# Substitutions in a minibinder against an RNA 2',3'-cyclic phosphodiesterase

The surface covered by the binder was a stretch of strands and loops on an RNA 2',3'-cyclic phosphodiesterase from an unclassified Elusimicrobiota bacterium. It mixed positively charged arginines and lysines with aromatic rings and small polar groups. A 71-residue minibinder lay against it, mainly through its own strands and one loop.

Target sequence, which may be one domain of the protein: MRLFVAVNISEDSKEKIFNIQTEFKRSSADVKWVEKENLHLTLKFLGEVAEDKLDSVKERIKQSFSGIKRFEICFEYTGAFPTEKFPKVLWIGISKGTVELKDISQKLENSLEELGFEKEKREFSAHLTIGRFRSNFGKEKLFDRIKKKQIEKITENIKSVFLMKSTLTPKGPIYNVIEEFQLEF

Starting binder sequence: MTKIERKALRLAEEFLSANGVGDDEIMDLDGDIVYLSGDDDYDILAESDNFELIKSVKDEDLNIATFRLKQ

Co-folded model of the target and the binder:
């Protein structure tokens, strides 16, 4: 099974982000836009996981979040990896909740390492991917629109973490929730 | 393409090829900066004496690594 751990966002926030994507689409940039239903913030990719390890993975994720309280995040600005000059990924960044997300990410890395999942060496980068560039066509108009259109702050109360399954199809990925892990009040 | 960009390209391609990294990567050059993106783990280029790793990110299956050519 292809698995990852994520924070989901509310339907209201997905709609707001979809409206932002619709404005950016007017640039005609050559971007594969993430479908509204697939919008999420990834905490850790697990890759291919044997089905007989699934219960152990769930238990370690549950332990990682023990005692962690619900917290607020704010989506506030747009960025690109690696750079706007040669963009590959377009994303929305967060202005609040980065400390909490980083802490959760670190606990997840430590707990899953004990099951043999390699620790991520890269610094955790809290971001929500909204599109992936196919080419550089139209990128200048896109980034001009981004500069002129300051996105309205989007606030989320993070109540849960999710174990997600990714299934690749010819029409794109399908994501299914395997388990929800509620954070404390 | 500048002289330093041609040097960076040559050295990066030589090292990646010598170490069995695939040839499907997209490489972009900006002076002494090299951007690599694709399906492989490009962080191995940091083991070259010629390059310093600046940043490495992963977005699903896409690996993106940024290097500076050392003087």
């Amino acid at each position: 099974m292809r698995l990852f751990v994520a924070v989901n966002i509310s339907e209201d926030s997905k709609e707001k982000i979809f409206n932002i994507q619709t404005e950016f689409k007017r640039s005609s940039a050559d971007v594969k836009w993430v479908e509204k239903e697939n919008l999420h913030l990834t905490l850790k990719f697990l890759g291919e996981v044997a089905e007989d390890k699934l219960d152990s993975v769930k238990e370690r994720i549950k332990q990682s979040f023990s005692g962690i309280k619900r917290f607020e995040i704010c989506f506030e600005y747009t960025g690109a990896f690696p750079t706007e000059k040669f963009p590959k990924v377009l994303w929305i960044g967060i202005s609040k909740g980065t400390v909490e997300l980083k802490d959760i990410s670190q606990k997840l890395e430590n707990s899953l390492e004990e099951l043999g999942f390699e620790k991520e060496k890269r610094e955790f980068s809290a971001h929500l991917t909204i599109g992936r560039f196919r080419s550089n066509f139209g990128k200048e108009k896109l980034f001009d629109r981004i500069k002129k259109k300051q996105i309205e702050k989007i606030t989320e109360n993070i109540k849960s973490v999710f174990l997600m399954k990714s299934t690749l199809t010819p029409k794109g990925p399908i994501y299914n929730v395997i388990e929800e892990f509620q954070l404390e009040f | 393409m500048t002289k330093i960009e041609r040097k960076a390209l040559r050295l990066a391609e030589e090292f990646l090829s010598a170490n069995g990294v695939g040839d499907d990567e997209i490489m972009d050059l900006d002076g002494d900066i090299v951007y690599l993106s694709g399906d492989d783990d490009y962080d191995i280029l940091a083991e070259s004496d010629n390059f310093e790793l600046i940043k490495s990110v992963k977005d699903e299956d896409l690996n993106i690594a940024t290097f500076r050519l050392k003087q």

Each effect described here rests on a model's assessment of a predicted interface, so structures and outcomes alike were computed rather than measured. Every step made one substitution in the best design so far and was compared with that design.

## Step 1: Leu29 to Val

Changing the binder's Leu29 to Val, in the first strand, was computed to be unfavorable. The leucine had only grazed the target's Phe86, and the variant could not be placed on the target with confidence. So faint a contact explains little. The shorter valine may instead have altered the packing of the strand within the binder.

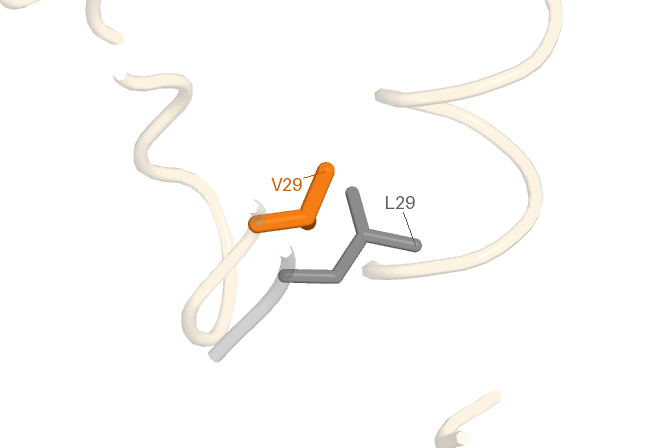
Leu29 to Val, with no target residue near enough to draw; in the close-ups the old side chain is gray, the new one orange and target residues blue. Here and below, any dashes link polar atoms that lie close in one sampled model; the text goes by what most predictions agree on, which may be fewer bonds.

## Step 2: Phe15 to Leu

In the binder's first helix, Phe15 to Leu was computed to be strongly unfavorable. Phe15 had no consistent contact with the target, yet the variant had no reliable binding position. One possibility is that the large ring supported the binder's fold, something a smaller leucine would do less well.

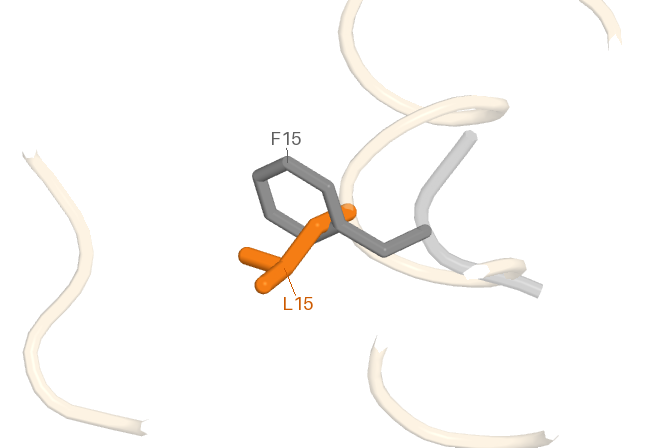
Phe15 to Leu, with no target residue within drawing range.

## Step 3: Asp59 to Tyr

Replacing Asp59 with Tyr in the binder's third strand was computed to be highly unfavorable. The aspartate had rested against the target's Val89 and Thr129, hydrogen-bonded to His127 and Thr129, and formed a salt bridge with Arg132. No dependable complex emerged with tyrosine. A bulky, neutral ring probably could not stand in for a compact carboxylate among these closely spaced partners.

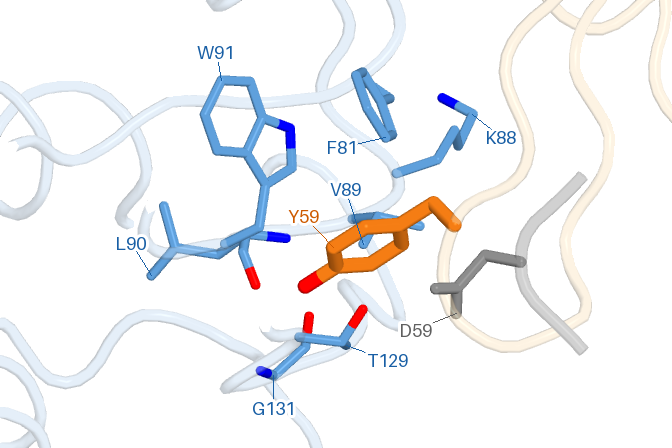
Asp59 to Tyr, overlaid on the earlier design's pose, near target residues including Val89, Trp91 and Thr129.

## Step 4: Ile64 to Leu

The binder's Ile64 to Leu, in the fourth strand, was computed to be unfavorable. Isoleucine had nestled against the target's Phe81 and Pro82, whereas the variant's placement was uncertain. The two side chains are isomers, but isoleucine branches next to the backbone, which suits strands. Its particular shape may therefore have mattered along with its hydrophobicity.

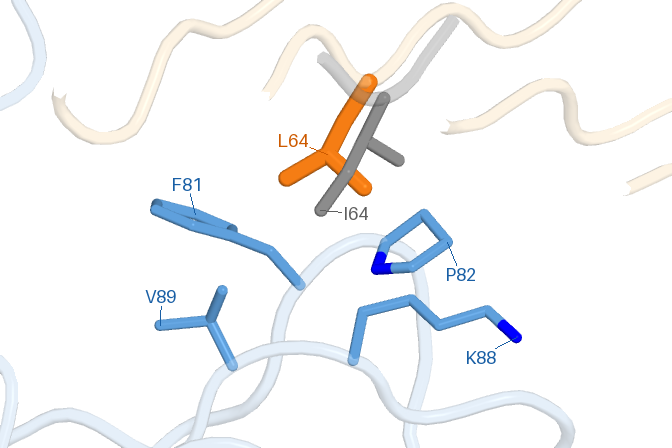
Ile64 to Leu beside the target's Phe81, Pro82, Lys88 and Val89.

## Step 5: Asp28 to Lys

A large unfavorable effect was computed for Asp28 to Lys in the binder's first strand. Asp28 had lain against the target's Phe86 and formed a salt bridge with Lys88. The variant did not settle convincingly on the target. Reversing the charge likely turned an attraction into a repulsion, on a loop and strand that carried both Lys85 and Lys88.

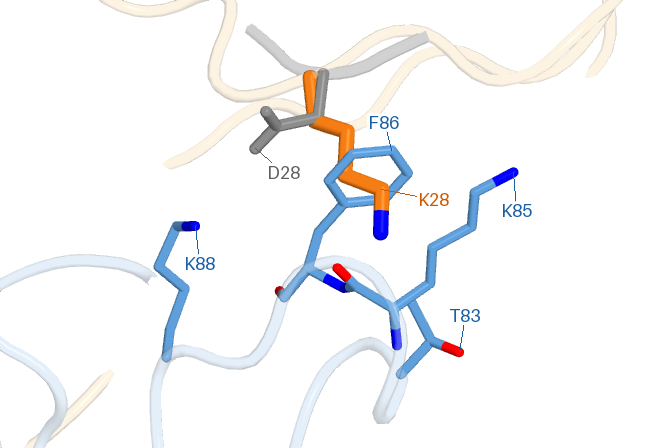
Asp28 to Lys, overlaid on the earlier design's pose, with the target's Thr83, Lys85, Phe86 and Lys88.

## Step 6: Glu60 to Lys

Glu60 to Lys, in the loop after the binder's third strand, was computed to be very unfavorable. The glutamate had made a salt bridge with the target's Arg132 and a hydrogen bond with Tyr175. With lysine, no trustworthy arrangement was found. A positive charge was probably ill suited to a loop facing the target's Arg2 and Arg132.

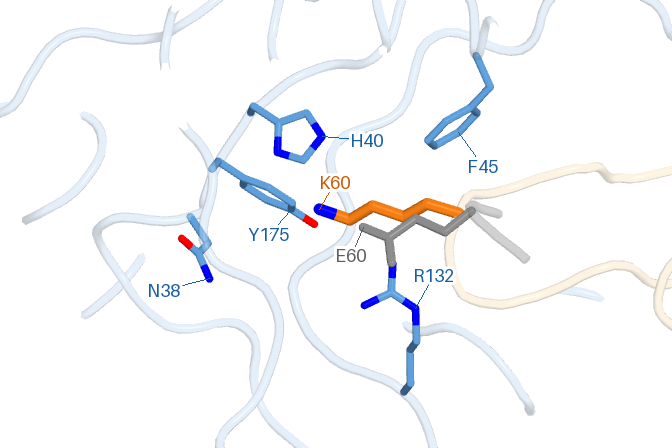
Glu60 to Lys, overlaid on the earlier design's pose, near target residues including His40, Arg132 and Tyr175.

## Step 7: Val57 to Gly

Swapping Val57 for Gly in the binder's third strand was computed to be strongly unfavorable. Valine had pressed against the ring of the target's Phe81, and the variant's position was left in doubt. Glycine offers no side chain for such a contact and also loosens a strand. Either effect could have contributed.

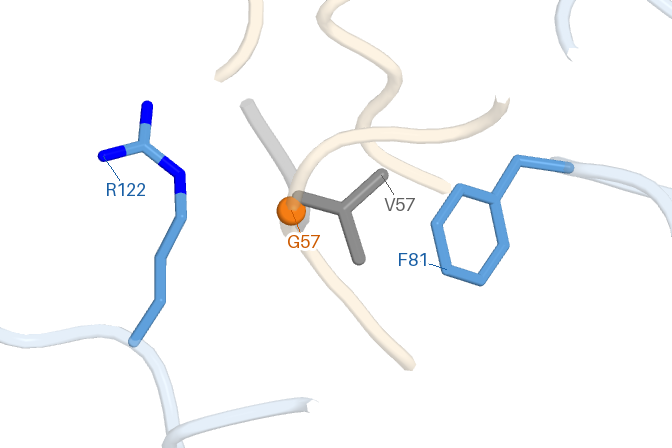
Val57 to Gly, overlaid on the earlier design's pose, with the target's Phe81 and Arg122.

## Step 8: Ile64 to Met

For Ile64 to Met in the binder, the computed effect was large and unfavorable. In place of isoleucine's fit against the target's Phe81 and Pro82, there was no reliable complex to examine. Methionine is hydrophobic but unbranched and flexible. Together with the leucine result, this suggested that hydrophobicity alone was not enough here.

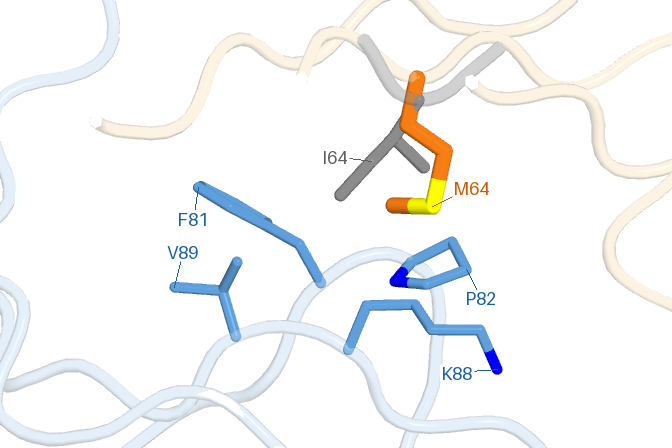
Ile64 to Met, overlaid on the earlier design's pose, with the target's Phe81, Pro82, Lys88 and Val89.

## Step 9: Ile26 to Val

Shortening Ile26 to Val in the binder's first strand was computed to be favorable, and the variant became the best design so far. Both side chains merely brushed the target's Lys88, so the contacts did not account for the gain. Valine keeps the branching that suits a strand, and its smaller size may have eased local packing.

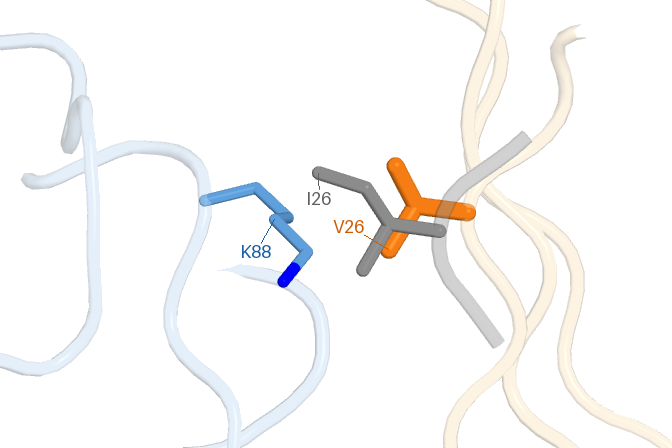
Ile26 to Val next to the target's Lys88.

## Step 10: Asn63 to Asp

The binder's Asn63 to Asp, in the fourth strand, was computed to be highly unfavorable. Asparagine had hydrogen-bonded to the target's Arg122, and the variant could not be positioned reliably. An aspartate might have been expected to pair well with arginine, so this contact did not explain the result. Another negative charge may have been awkward so close to the binder's own acidic loop.

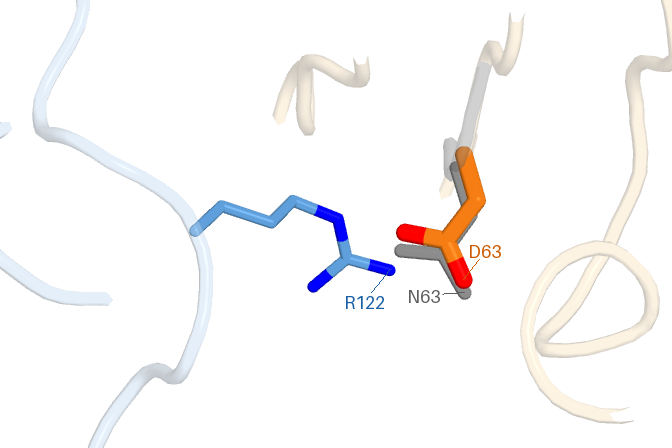
Asn63 to Asp beside the target's Arg122.

## Step 11: Tyr35 to Leu

In the binder's second strand, Tyr35 to Leu was computed to be very unfavorable. The tyrosine had spread across the target's Pro82, Thr83 and Phe86, while the leucine variant lacked a convincing placement. Flat aromatic rings pack well against proline and other rings, and leucine probably could not cover the same patch.

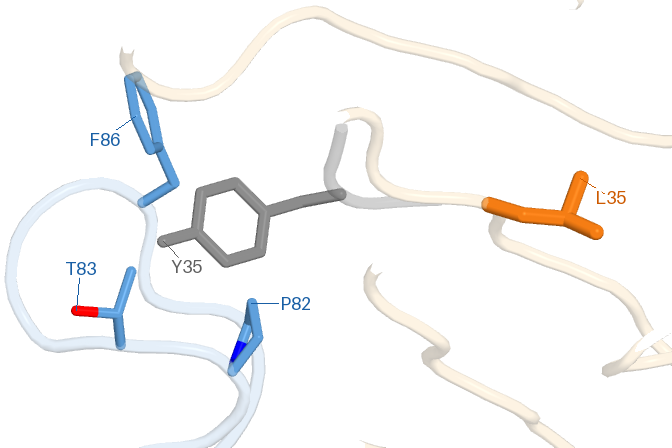
Tyr35 to Leu, overlaid on the earlier design's pose, with the target's Pro82, Thr83 and Phe86.

## Step 12: Asp43 to Gln

A favorable effect was computed for Asp43 to Gln in the binder's second helix, and it was carried forward along with Val26. Aspartate had lightly touched the target's Arg122, and glutamine was just as marginally in contact with Lys121 and Arg122. These contacts gave no clear reason for the gain. Glutamine generally suits helices better than aspartate does, which may have helped.

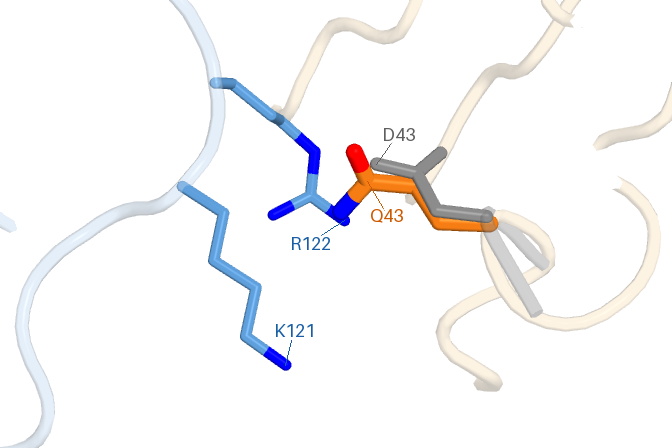
Asp43 to Gln near the target's Lys121 and Arg122.

## Step 13: Ile64 to Thr

Exchanging the binder's Ile64 for Thr was computed to be strongly unfavorable. The variant had no dependable position on the target. Threonine branches next to the backbone as isoleucine does, but it is smaller and polar. Taken with leucine and methionine, it suggested that the site against the target's Phe81 and Pro82 needed both isoleucine's shape and its nonpolar bulk.

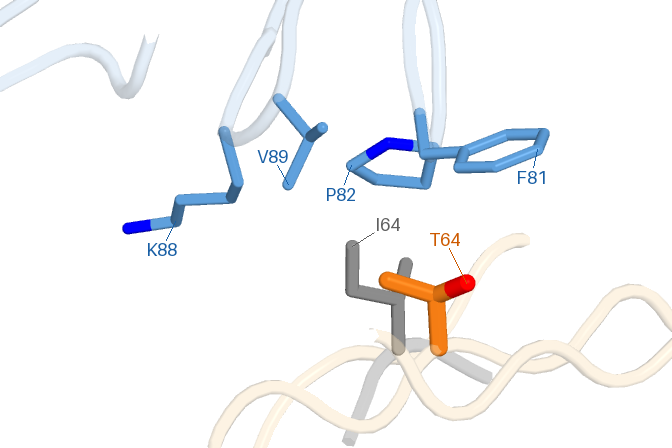
Ile64 to Thr beside the target's Phe81, Pro82, Lys88 and Val89.

## Step 14: Glu60 to Asp

Glu60 to Asp in the binder's loop was computed to be favorable, and it joined Val26 and Gln43 in the best design so far. Glutamate had reached to the target's Arg132 and Tyr175. The shorter aspartate instead hydrogen-bonded to His40 and Thr42 and leaned on Phe45.

The target's Arg132 gained a salt bridge with the binder's Asp61 and a backbone hydrogen bond with Asp59, and the binder's Asp30 came to rest against the target's Phe86. Meanwhile, the binder's Ser37 lost its contact with Lys88, and its Asp41 lost a salt bridge with Arg122. The shorter side chain apparently let the loop engage new polar partners while keeping the negative charge that lysine had reversed.

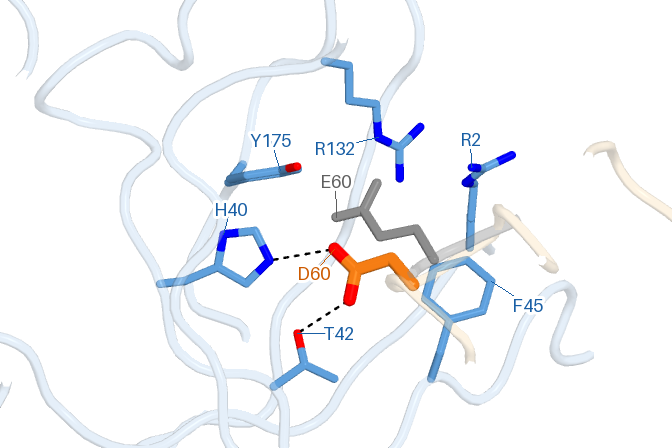
Glu60 to Asp among the target's Arg2, His40, Thr42, Phe45, Arg132 and Tyr175.

## Step 15: Lys55 to Met

The computed effect of Lys55 to Met, in the binder's third strand, was large and unfavorable. Lysine had made no lasting contact with the target, and the variant's placement was unreliable. The contacts offered no explanation, although losing the charge might have disturbed interactions within this acidic binder.

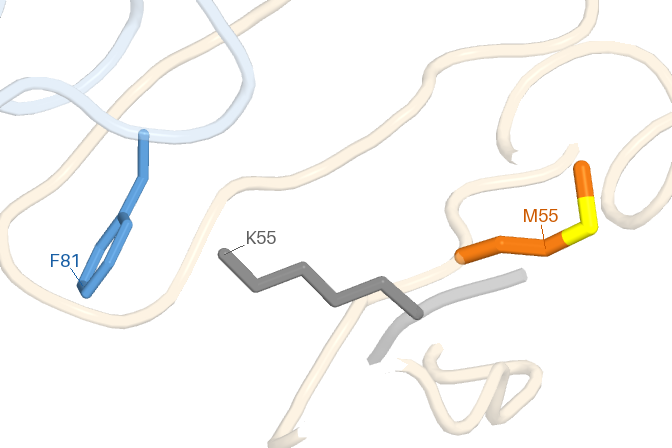
Lys55 to Met, overlaid on the earlier design's pose, with the target's Phe81.

## Step 16: Asp59 to Glu

Lengthening the binder's Asp59 to Glu was computed to be highly unfavorable. Glutamate kept the contact with the target's Val89, the hydrogen bonds to His127 and Thr129, and the salt bridge with Arg132. However, it lost the packing against Thr129 and the backbone hydrogen bond to Arg132.

Elsewhere, the binder's Asp60 lost its hydrogen bond to the target's His40, and its Asp30 left Phe86. There were compensations: the binder's Ser37 regained Lys88, its Asp41 and Ser56 made polar contacts with Arg122, and its Lys58 no longer held a like charge near that arginine. These were evidently not enough. As with tyrosine, a larger side chain seemed to fit poorly, here even with the charge preserved.

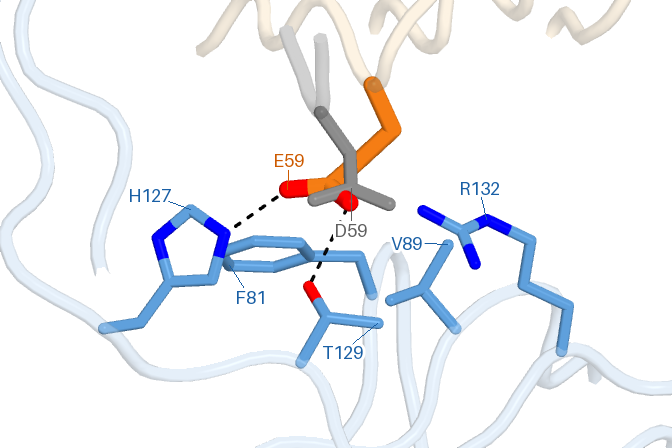
Asp59 to Glu among the target's Phe81, Val89, His127, Thr129 and Arg132.

## Step 17: Lys58 to Leu

Lys58 to Leu in the binder's third strand was computed to be roughly neutral and was not carried forward. Lysine had lain against the target's Phe45 and Arg122, with its positive charge close to that of the arginine. Leucine removed the like charge and still touched Arg122, but no longer reached Phe45. The relief of repulsion and the lost packing may have offset each other.

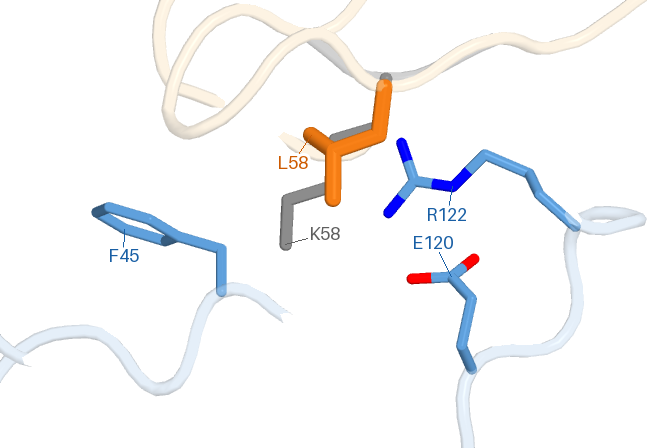
Lys58 to Leu with the target's Phe45, Glu120 and Arg122.

## Step 18: Asn63 to Tyr

Replacing the binder's Asn63 with Tyr was computed to make little difference, so asparagine stayed. Its hydrogen bond to the target's Arg122 gave way to packing by the tyrosine. That arginine also gained a salt bridge with the binder's Asp41 and a hydrogen bond with Ser56. The original hydrogen bond thus appeared replaceable, which hinted that aspartate's charge had been the trouble at this position.

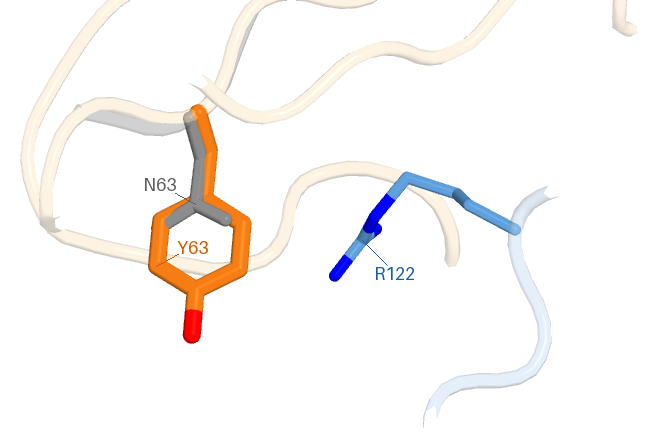
Asn63 to Tyr beside the target's Arg122.

## The resulting design

The best design overall carried Ile26 to Val, Asp43 to Gln and Glu60 to Asp. It was computed to be far more favorable than the starting binder, and its interface was predicted with confidence.

Final binder sequence: MTKIERKALRLAEEFLSANGVGDDEVMDLDGDIVYLSGDDDYQILAESDNFELIKSVKDDDLNIATFRLKQ

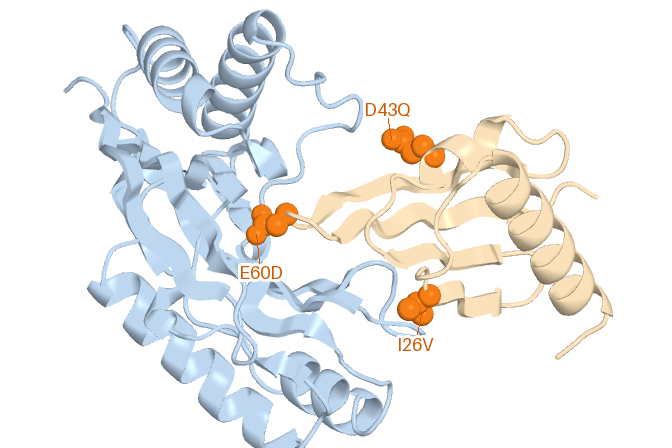
The whole final complex, with the target in pale blue, the binder in pale orange and the side chains that differ from the start as orange spheres.

## What this target wants from a binder

The predictions favored short acidic side chains at the binder's positions 59 and 60. Asp59 engaged the target's His127, Thr129 and Arg132, and Asp60 engaged His40, Thr42 and Phe45. At both positions, aspartate did better than glutamate. The binder's Asp28 paired with the target's Lys88. Its Asp30 with Lys85, and its Asp61 with Arg2 and Arg132, extended this pattern, although neither was varied.

Around the target's Phe81, Pro82 and Phe86, the predictions favored closely fitted packing from the binder: an aromatic ring at 35, valine at 57 and isoleucine at 64. Positions 58 and 63, facing the target's Arg122, had more latitude and accepted leucine and tyrosine, respectively. Val26 and Gln43 were preferred at the margins, for reasons the contacts did not reveal.

The predictions argued against lysine at the binder's positions 28 and 60, larger residues at 59, and aspartate at 63, despite the arginine opposite. They also favored keeping the binder's Phe15, Leu29 and Lys55, where substitutions were costly even though these residues had little or no contact with the target.